# Side-chain replacements in a minibinder against an Asanoa anti-sigma factor antagonist

The target was an anti-sigma factor antagonist from Asanoa, or possibly one domain of it.

Target sequence: MGVLVRISVAEAPAGGVTIVKLAGELGVDTAAELAMAIEELLDRPTNRIVIDLALLGFCDSIGLSTFVDAHRRCAAEGGYLALAAPSPFIHKLLGVVGLTRQVPAYATVASACAGGDEGRLR

Starting binder sequence: SEWREKAIPKILYIQNYYQKADSPEQIKELLSMITKLAKEAKEHGAEDIYDLMKEFYKYVKENA

Predicted structure:
Amino acid sequence: MGVLVRISVAEAPAGGVTIVKLAGELGVDTAAELAMAIEELLDRPTNRIVIDLALLGFCDSIGLSTFVDAHRRCAAEGGYLALAAPSPFIHKLLGVVGLTRQVPAYATVASACAGGDEGRLR
Amino acid sequence: SEWREKAIPKILYIQNYYQKADSPEQIKELLSMITKLAKEAKEHGAEDIYDLMKEFYKYVKENA
């Protein structure tokens, strides 16, 4: 079997943003782990989250829904959630399904943490 | 386009098939489905879907 997602959490150097780094595959067997990690973050005064996708190789509709739900929750608390550094494959997937219209995505973690127009993906 | 809207469910179905496939025969079938949708995408001028299917084909070859 061996389908896994690894989730690591760190605070951005400038502070105020939590970086959630994903590695592996996000889907039916692994999306719950991400949802739980985000729930724990939102139980704290943490409402600005960047999901680092640089090592994410695969994501299905359940994984996509997890990103959308987490984004909505962060926004509802006055914060934000952004995706960062998707591979060409994941970026193309996000675009084809229209997710970049719902959840901001950035070419780099640094630009996602900044939250402006620079580095914003379409 | 009407074809593009019908293609999205096919992409999602193919992703689900990847997650459940666990035999060489099922992987061969998966690659066939990817190739078929890529060909359709090219015929309809949907370069983004064509590129996505090419990348997924590569991913399956490397990881399945």

All structures and outcomes below were computed predictions, and none was confirmed by experiment.

## Trial 1: Y18M, E55F and Y59T

The starting design, which served as the first running best, received Y18M, E55F and Y59T, and predicted affinity fell sharply. Y18 on the binder's first helix and Y59 on its third had each hydrogen-bonded to target E25 and rested against target F58. Neither M18 nor T59 kept a steady contact, whereas binder F55 still met target F89 and added K92. Losing the tyrosines was the likeliest cause, although the combined change could not establish that. None of the replacements was kept.

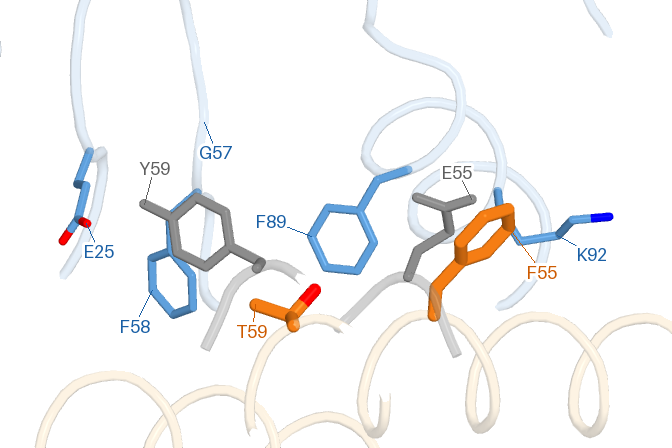
Y59T and E55F are shown with old side chains in gray, new ones in orange, and target E25, G57, F58, F89 and K92 in blue. Throughout, dashed lines are the polar contacts of just the one model drawn; the text goes by what most predictions agree on, which may be fewer bonds.

## Trial 2: Q19K, E55K and Y59T

Together, Q19K, E55K and Y59T were predicted to be severely damaging, and they were discarded. The variant could not be placed reliably on the target, so only the old contacts offered clues. Binder Q19 had hydrogen-bonded to target D60, and binder E55 had touched target F89. Binder Y59 had spanned target E25, G57, F58 and F89, a reach that a short threonine probably could not match.

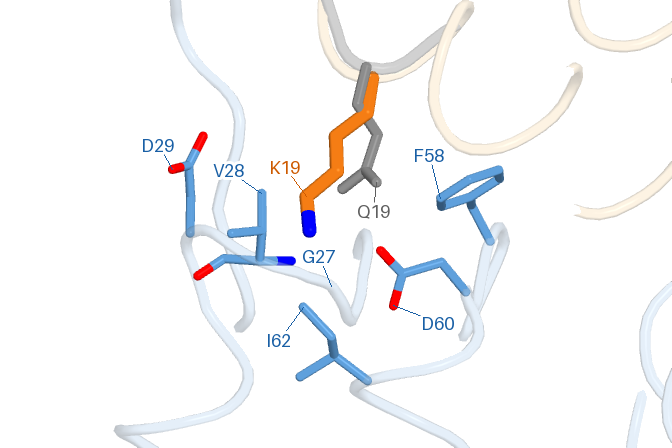
Q19K is shown near target V28, F58 and D60, with the variant laid onto the earlier design's pose.

## Trial 3: E55W

E55W left predicted affinity about level, and the running best stood. The tryptophan, on the binder's third helix, preserved the contact with target F89 and extended to neighboring P88. There was apparently room for a large ring here, but covering more of the target brought no clear benefit.

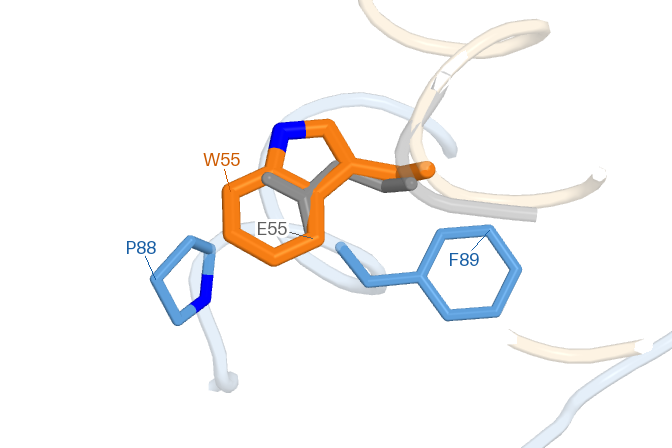
E55W is shown beside target P88 and F89.

## Trial 4: Y18L

With Y18L alone, predicted affinity fell steeply, so the tyrosine stayed. Leucine still touched target F58, but it had no hydroxyl to offer the carboxylate of target E25. Binder Q19 picked up a hydrogen bond to E25, evidently without compensating, and binder F56 lost touch with target F58. This suggested that position 18 needed polar reach as well as a hydrophobic surface.

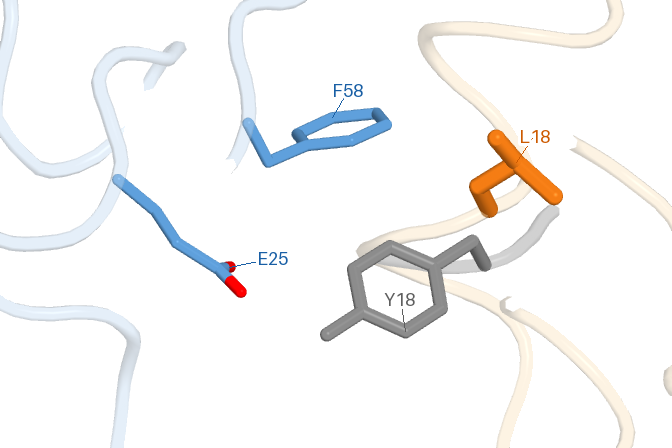
Y18L appears next to target E25 and F58.

## Trial 5: Y18I, L52Y and E55Q

The combination of Y18I, L52Y and E55Q was predicted to be damaging and was dropped. Like leucine, binder I18 retained target F58 but gave up E25. On the third helix, binder Y52 met the same target residues as L52 had (F89, K92, L93 and V96), and binder Q55 stayed against F89. The missing bond to E25 was again a plausible cost. A new hydrogen bond from binder N16 to target S61 may have softened the fall relative to Y18L.

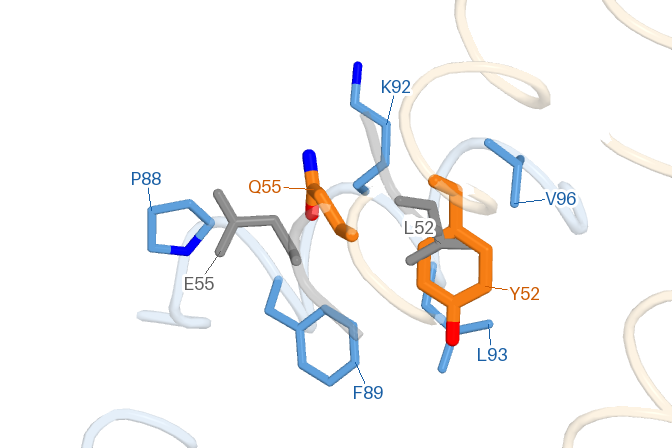
L52Y and E55Q are drawn with target P88, F89, K92, L93 and V96.

## Trial 6: D51W

D51W was predicted to be tolerated, with no appreciable change, and was not carried forward. Binder D51 had formed a salt bridge with target K92. Tryptophan exchanged that charge pairing for broader contact along target P88, F89 and K92, while binder Y59 lost its contact with F89. Either the gains and losses balanced, or the salt bridge had contributed little, as is common for ion pairs exposed to water.

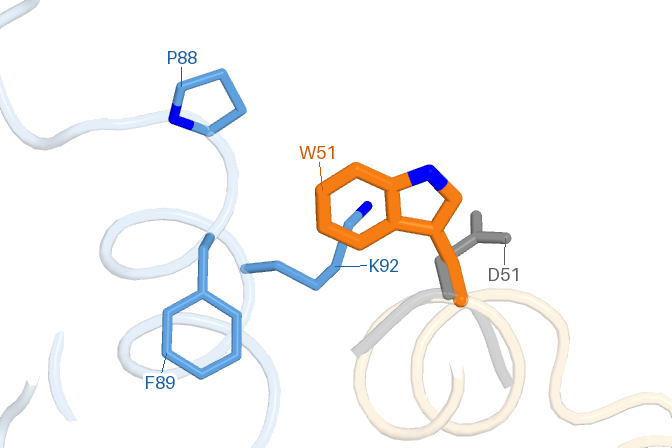
D51W is shown alongside target P88, F89 and K92.

## Trial 7: I11P, D51E and E55R

After I11P, D51E and E55R, predicted affinity fell a long way, and the set was rejected. No dependable binding arrangement emerged. Binder I11 had only grazed target V96, but it lay within the first helix, where proline would remove a backbone hydrogen bond and could introduce a kink. Binder R55 might also have been repelled by target K92. Neither explanation was tested separately.

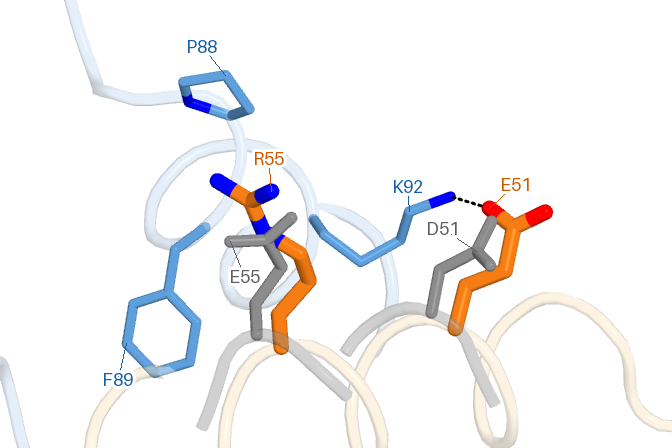
E55R and D51E appear with target P88, F89 and K92.

## Trial 8: F56Y

Predicted affinity fell with F56Y, and phenylalanine was retained. Both rings reached from the binder's third helix to target F58 and F89, but the added hydroxyl found no hydrogen-bond partner on the target. Binder Y18 and Y59 also fitted less closely against target E25. A polar group probably suited this aromatic patch poorly and may have disturbed its neighbors.

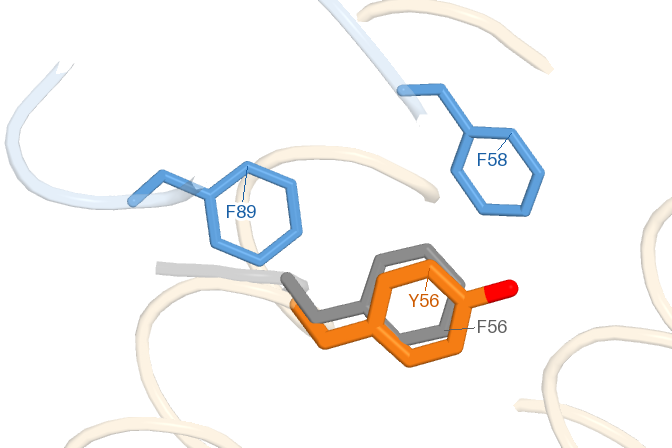
F56Y is drawn beside target F58 and F89.

## Trial 9: I14L

I14L was predicted to be advantageous, and this variant became the running best. Neither isoleucine nor leucine at this first-helix position touched the target consistently. Elsewhere, binder E55 gained contact with target K92, while binder Y18 lay less snugly against target E25 but kept its hydrogen bond. These shifts did not explain the gain. Leucine generally favors helices more than the beta-branched isoleucine does, so the benefit may have arisen within the binder's own fold.

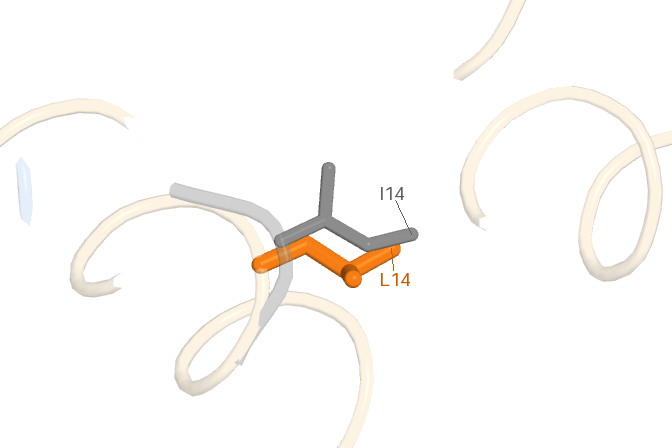
I14L is shown with no target residue close enough to be drawn.

## Trial 10: Y18L, Q19Y and Y59N

When Y18L, Q19Y and Y59N were added to the design carrying L14, predicted affinity fell heavily, and none was adopted. Binder L18 made no lasting contact, and N59 merely brushed target F89, so the tyrosine hydrogen bonds to target E25 were gone. Binder Y19 touched target F58 but no longer D60. As in trial 1, removing both original tyrosines seemed too costly for a new ring nearby to offset.

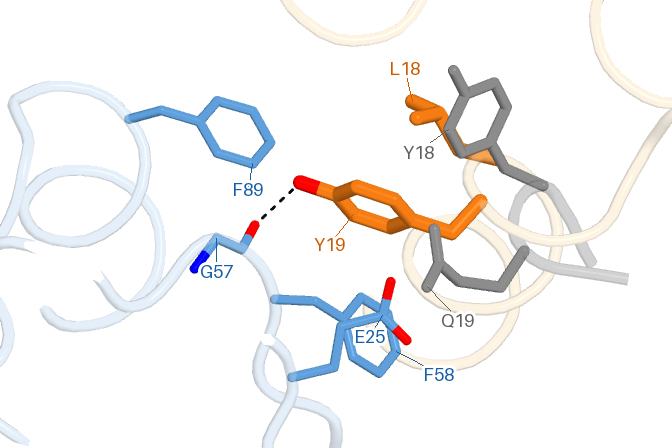
Q19Y and Y18L are shown near target E25, G57, F58 and F89, with the old binder laid onto the new pose.

## Trial 11: Q15Y

The replacement Q15Y was predicted to be damaging and was set aside. Q15, on the binder's first helix, had lain against target F58 and D60 and hydrogen-bonded to the backbone of C59. Tyrosine reached farther, to target F89 and L93, but lost that backbone bond. Binder Y18 also lost its bond to target E25, although binder N16 gained bonds to target S61. The ring may have won its extra contact by unsettling the polar contacts around it.

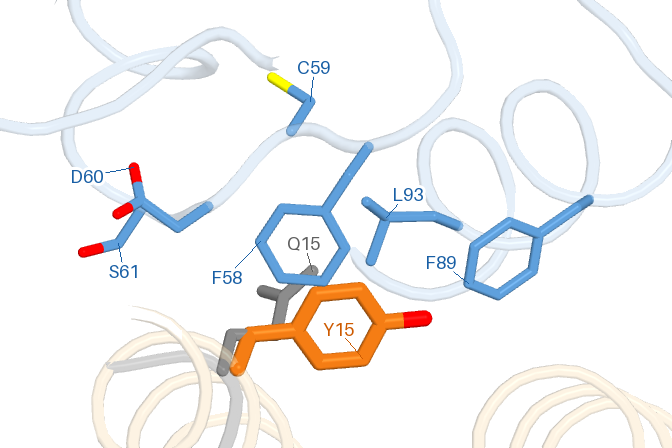
Q15Y appears among target F58, C59, D60, S61, F89 and L93.

## Trial 12: Q15W

Predicted affinity fell sharply with Q15W, leaving glutamine in place. Tryptophan touched the same target residues as tyrosine had and even preserved the bond to the backbone of target C59, so losing that bond could not explain both results. What the variants shared was a bulky ring and the loss of the hydrogen bond between binder Y18 and target E25. Crowding at position 15 was therefore the more consistent inference.

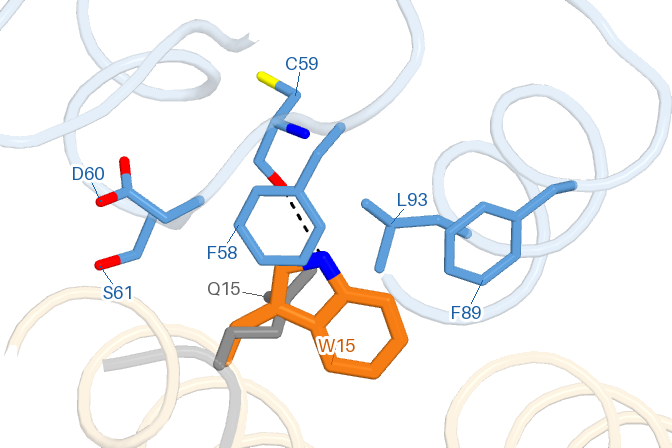
Q15W is drawn with target F58, C59, D60, S61, F89 and L93.

## Trial 13: Y18L

Y18L, now tried alongside L14, was again predicted to be severely damaging and was not kept. Leucine held on to target F58 but lost the hydrogen bond to E25. Binder F56 also parted from target F58, and binder Y59 sat less closely against E25. A similar result in two backgrounds strengthened the case that Y18 both engaged E25 and supported neighboring contacts.

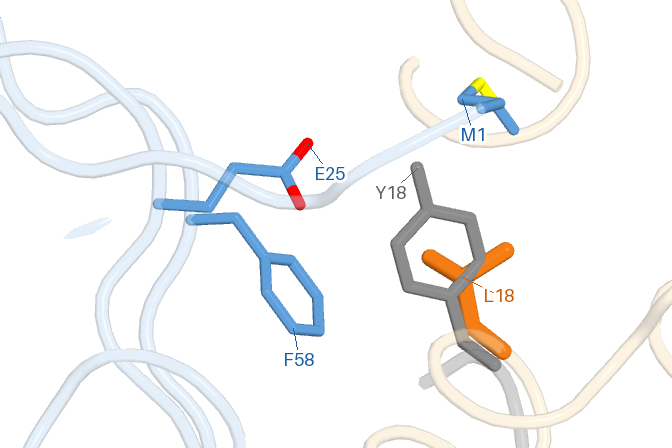
Y18L is shown near target M1, E25 and F58.

## Trial 14: I8W

With I8W, predicted affinity rose, and the running best now carried W8 and L14. Isoleucine, early in the binder's first helix, had touched target V96, whereas tryptophan met V97. Binder Q19 regained a hydrogen bond to target D60, Y18 settled against target E25, and E55 reached target P88, while L12 drew back from target S61. The large nonpolar ring plausibly suited the valine surface, though the gain could also have come from these wider adjustments.

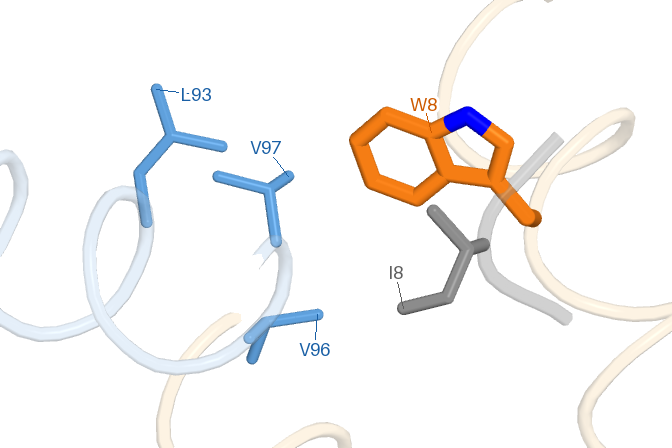
I8W appears beside target L93, V96 and V97.

## Trial 15: Y18R, Q19H and E55M

Y18R, Q19H and E55M were jointly predicted to be damaging, so the running best was unchanged. Binder R18 formed a salt bridge with target E25 and still touched F58. Binder H19 hydrogen-bonded to target E25 and D60, and M55 lay against target F89 and K92, while binder I49 lost target V96. These mostly reasonable contacts did not account for the fall. Arginine may have been a poor substitute for a rigid aromatic ring, but its effect was not isolated.

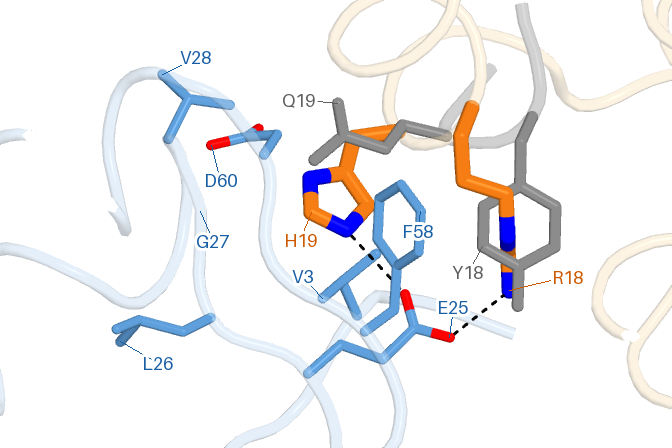
Q19H and Y18R are shown with target V3, E25, F58 and D60.

## Trial 16: W8I, L12F and N16R

Predicted affinity rose with W8I, L12F and N16R, and all were carried forward. Binder position 8 returned to isoleucine and to its contact with target V96. Where binder L12 had only skimmed target S61, F12 rested against S61, L64 and V97, while binder R16 had no stable partner on the target. The gain came despite looser contact between binder Y18 and target E25, and between binder F56 and target F58. F12 offered the most visible explanation, taking over V97 from W8 and adding L64, but no variant tested it alone.

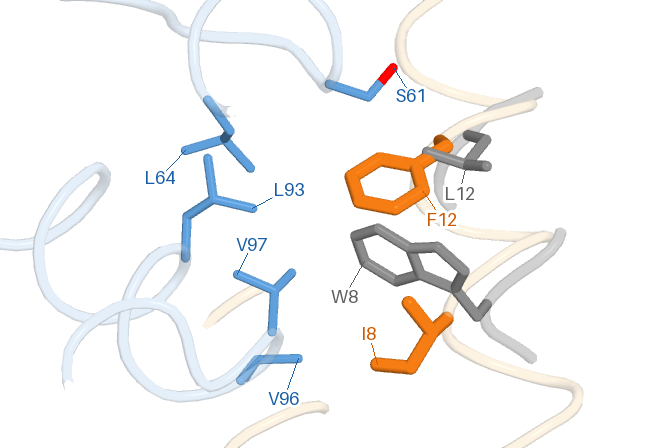
L12F and W8I are drawn with target S61, L64, L93, V96 and V97.

## The final design and what the target wanted

The design from trial 16 ranked best overall. It differed from the start by L12F, I14L and N16R, its interface was confidently modelled, and its predicted affinity was far higher.

Final binder sequence: SEWREKAIPKIFYLQRYYQKADSPEQIKELLSMITKLAKEAKEHGAEDIYDLMKEFYKYVKENA

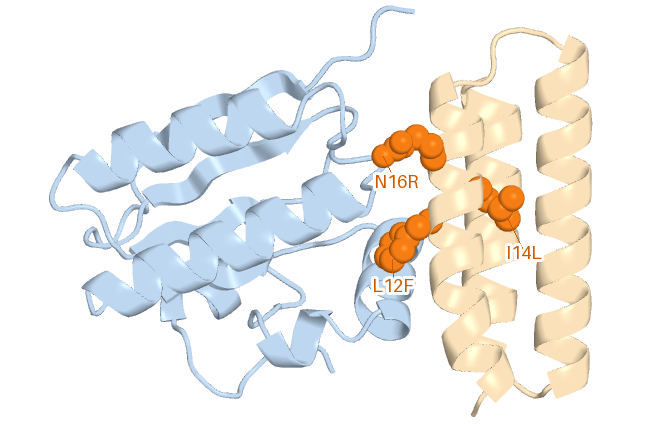
The whole final complex is shown with the target in pale blue, the binder in pale orange, and the side chains from L12F, I14L and N16R as orange spheres.

Against the target's loops, the predictions favored tyrosines at binder positions 18 and 59, each offering a ring to target F58 and a hydroxyl to E25. The evidence was firmer for Y18, since Y59 was never replaced alone. Binder Q15 and Q19 completed this region by hydrogen-bonding to the target's C59 backbone and to D60, respectively.

Against the target's helices, the predictions favored mainly nonpolar side chains: binder I8 and I49 at target V96, binder F12 at target L64 and V97, and binder L52 and F56 around target F89. Leucine was preferred at binder position 14 without touching the target. Tryptophan helped at position 8 when paired with L12, and was merely tolerated at 51 and 55.

The predictions disfavored leucine at binder position 18, large rings at 15 and an added hydroxyl at 56. Combinations that shortened Y59 or put proline into the first helix also fared very poorly. Extra contact alone was an unreliable guide, and every variant that gained predicted affinity preserved the tyrosine hydrogen bonds to target E25.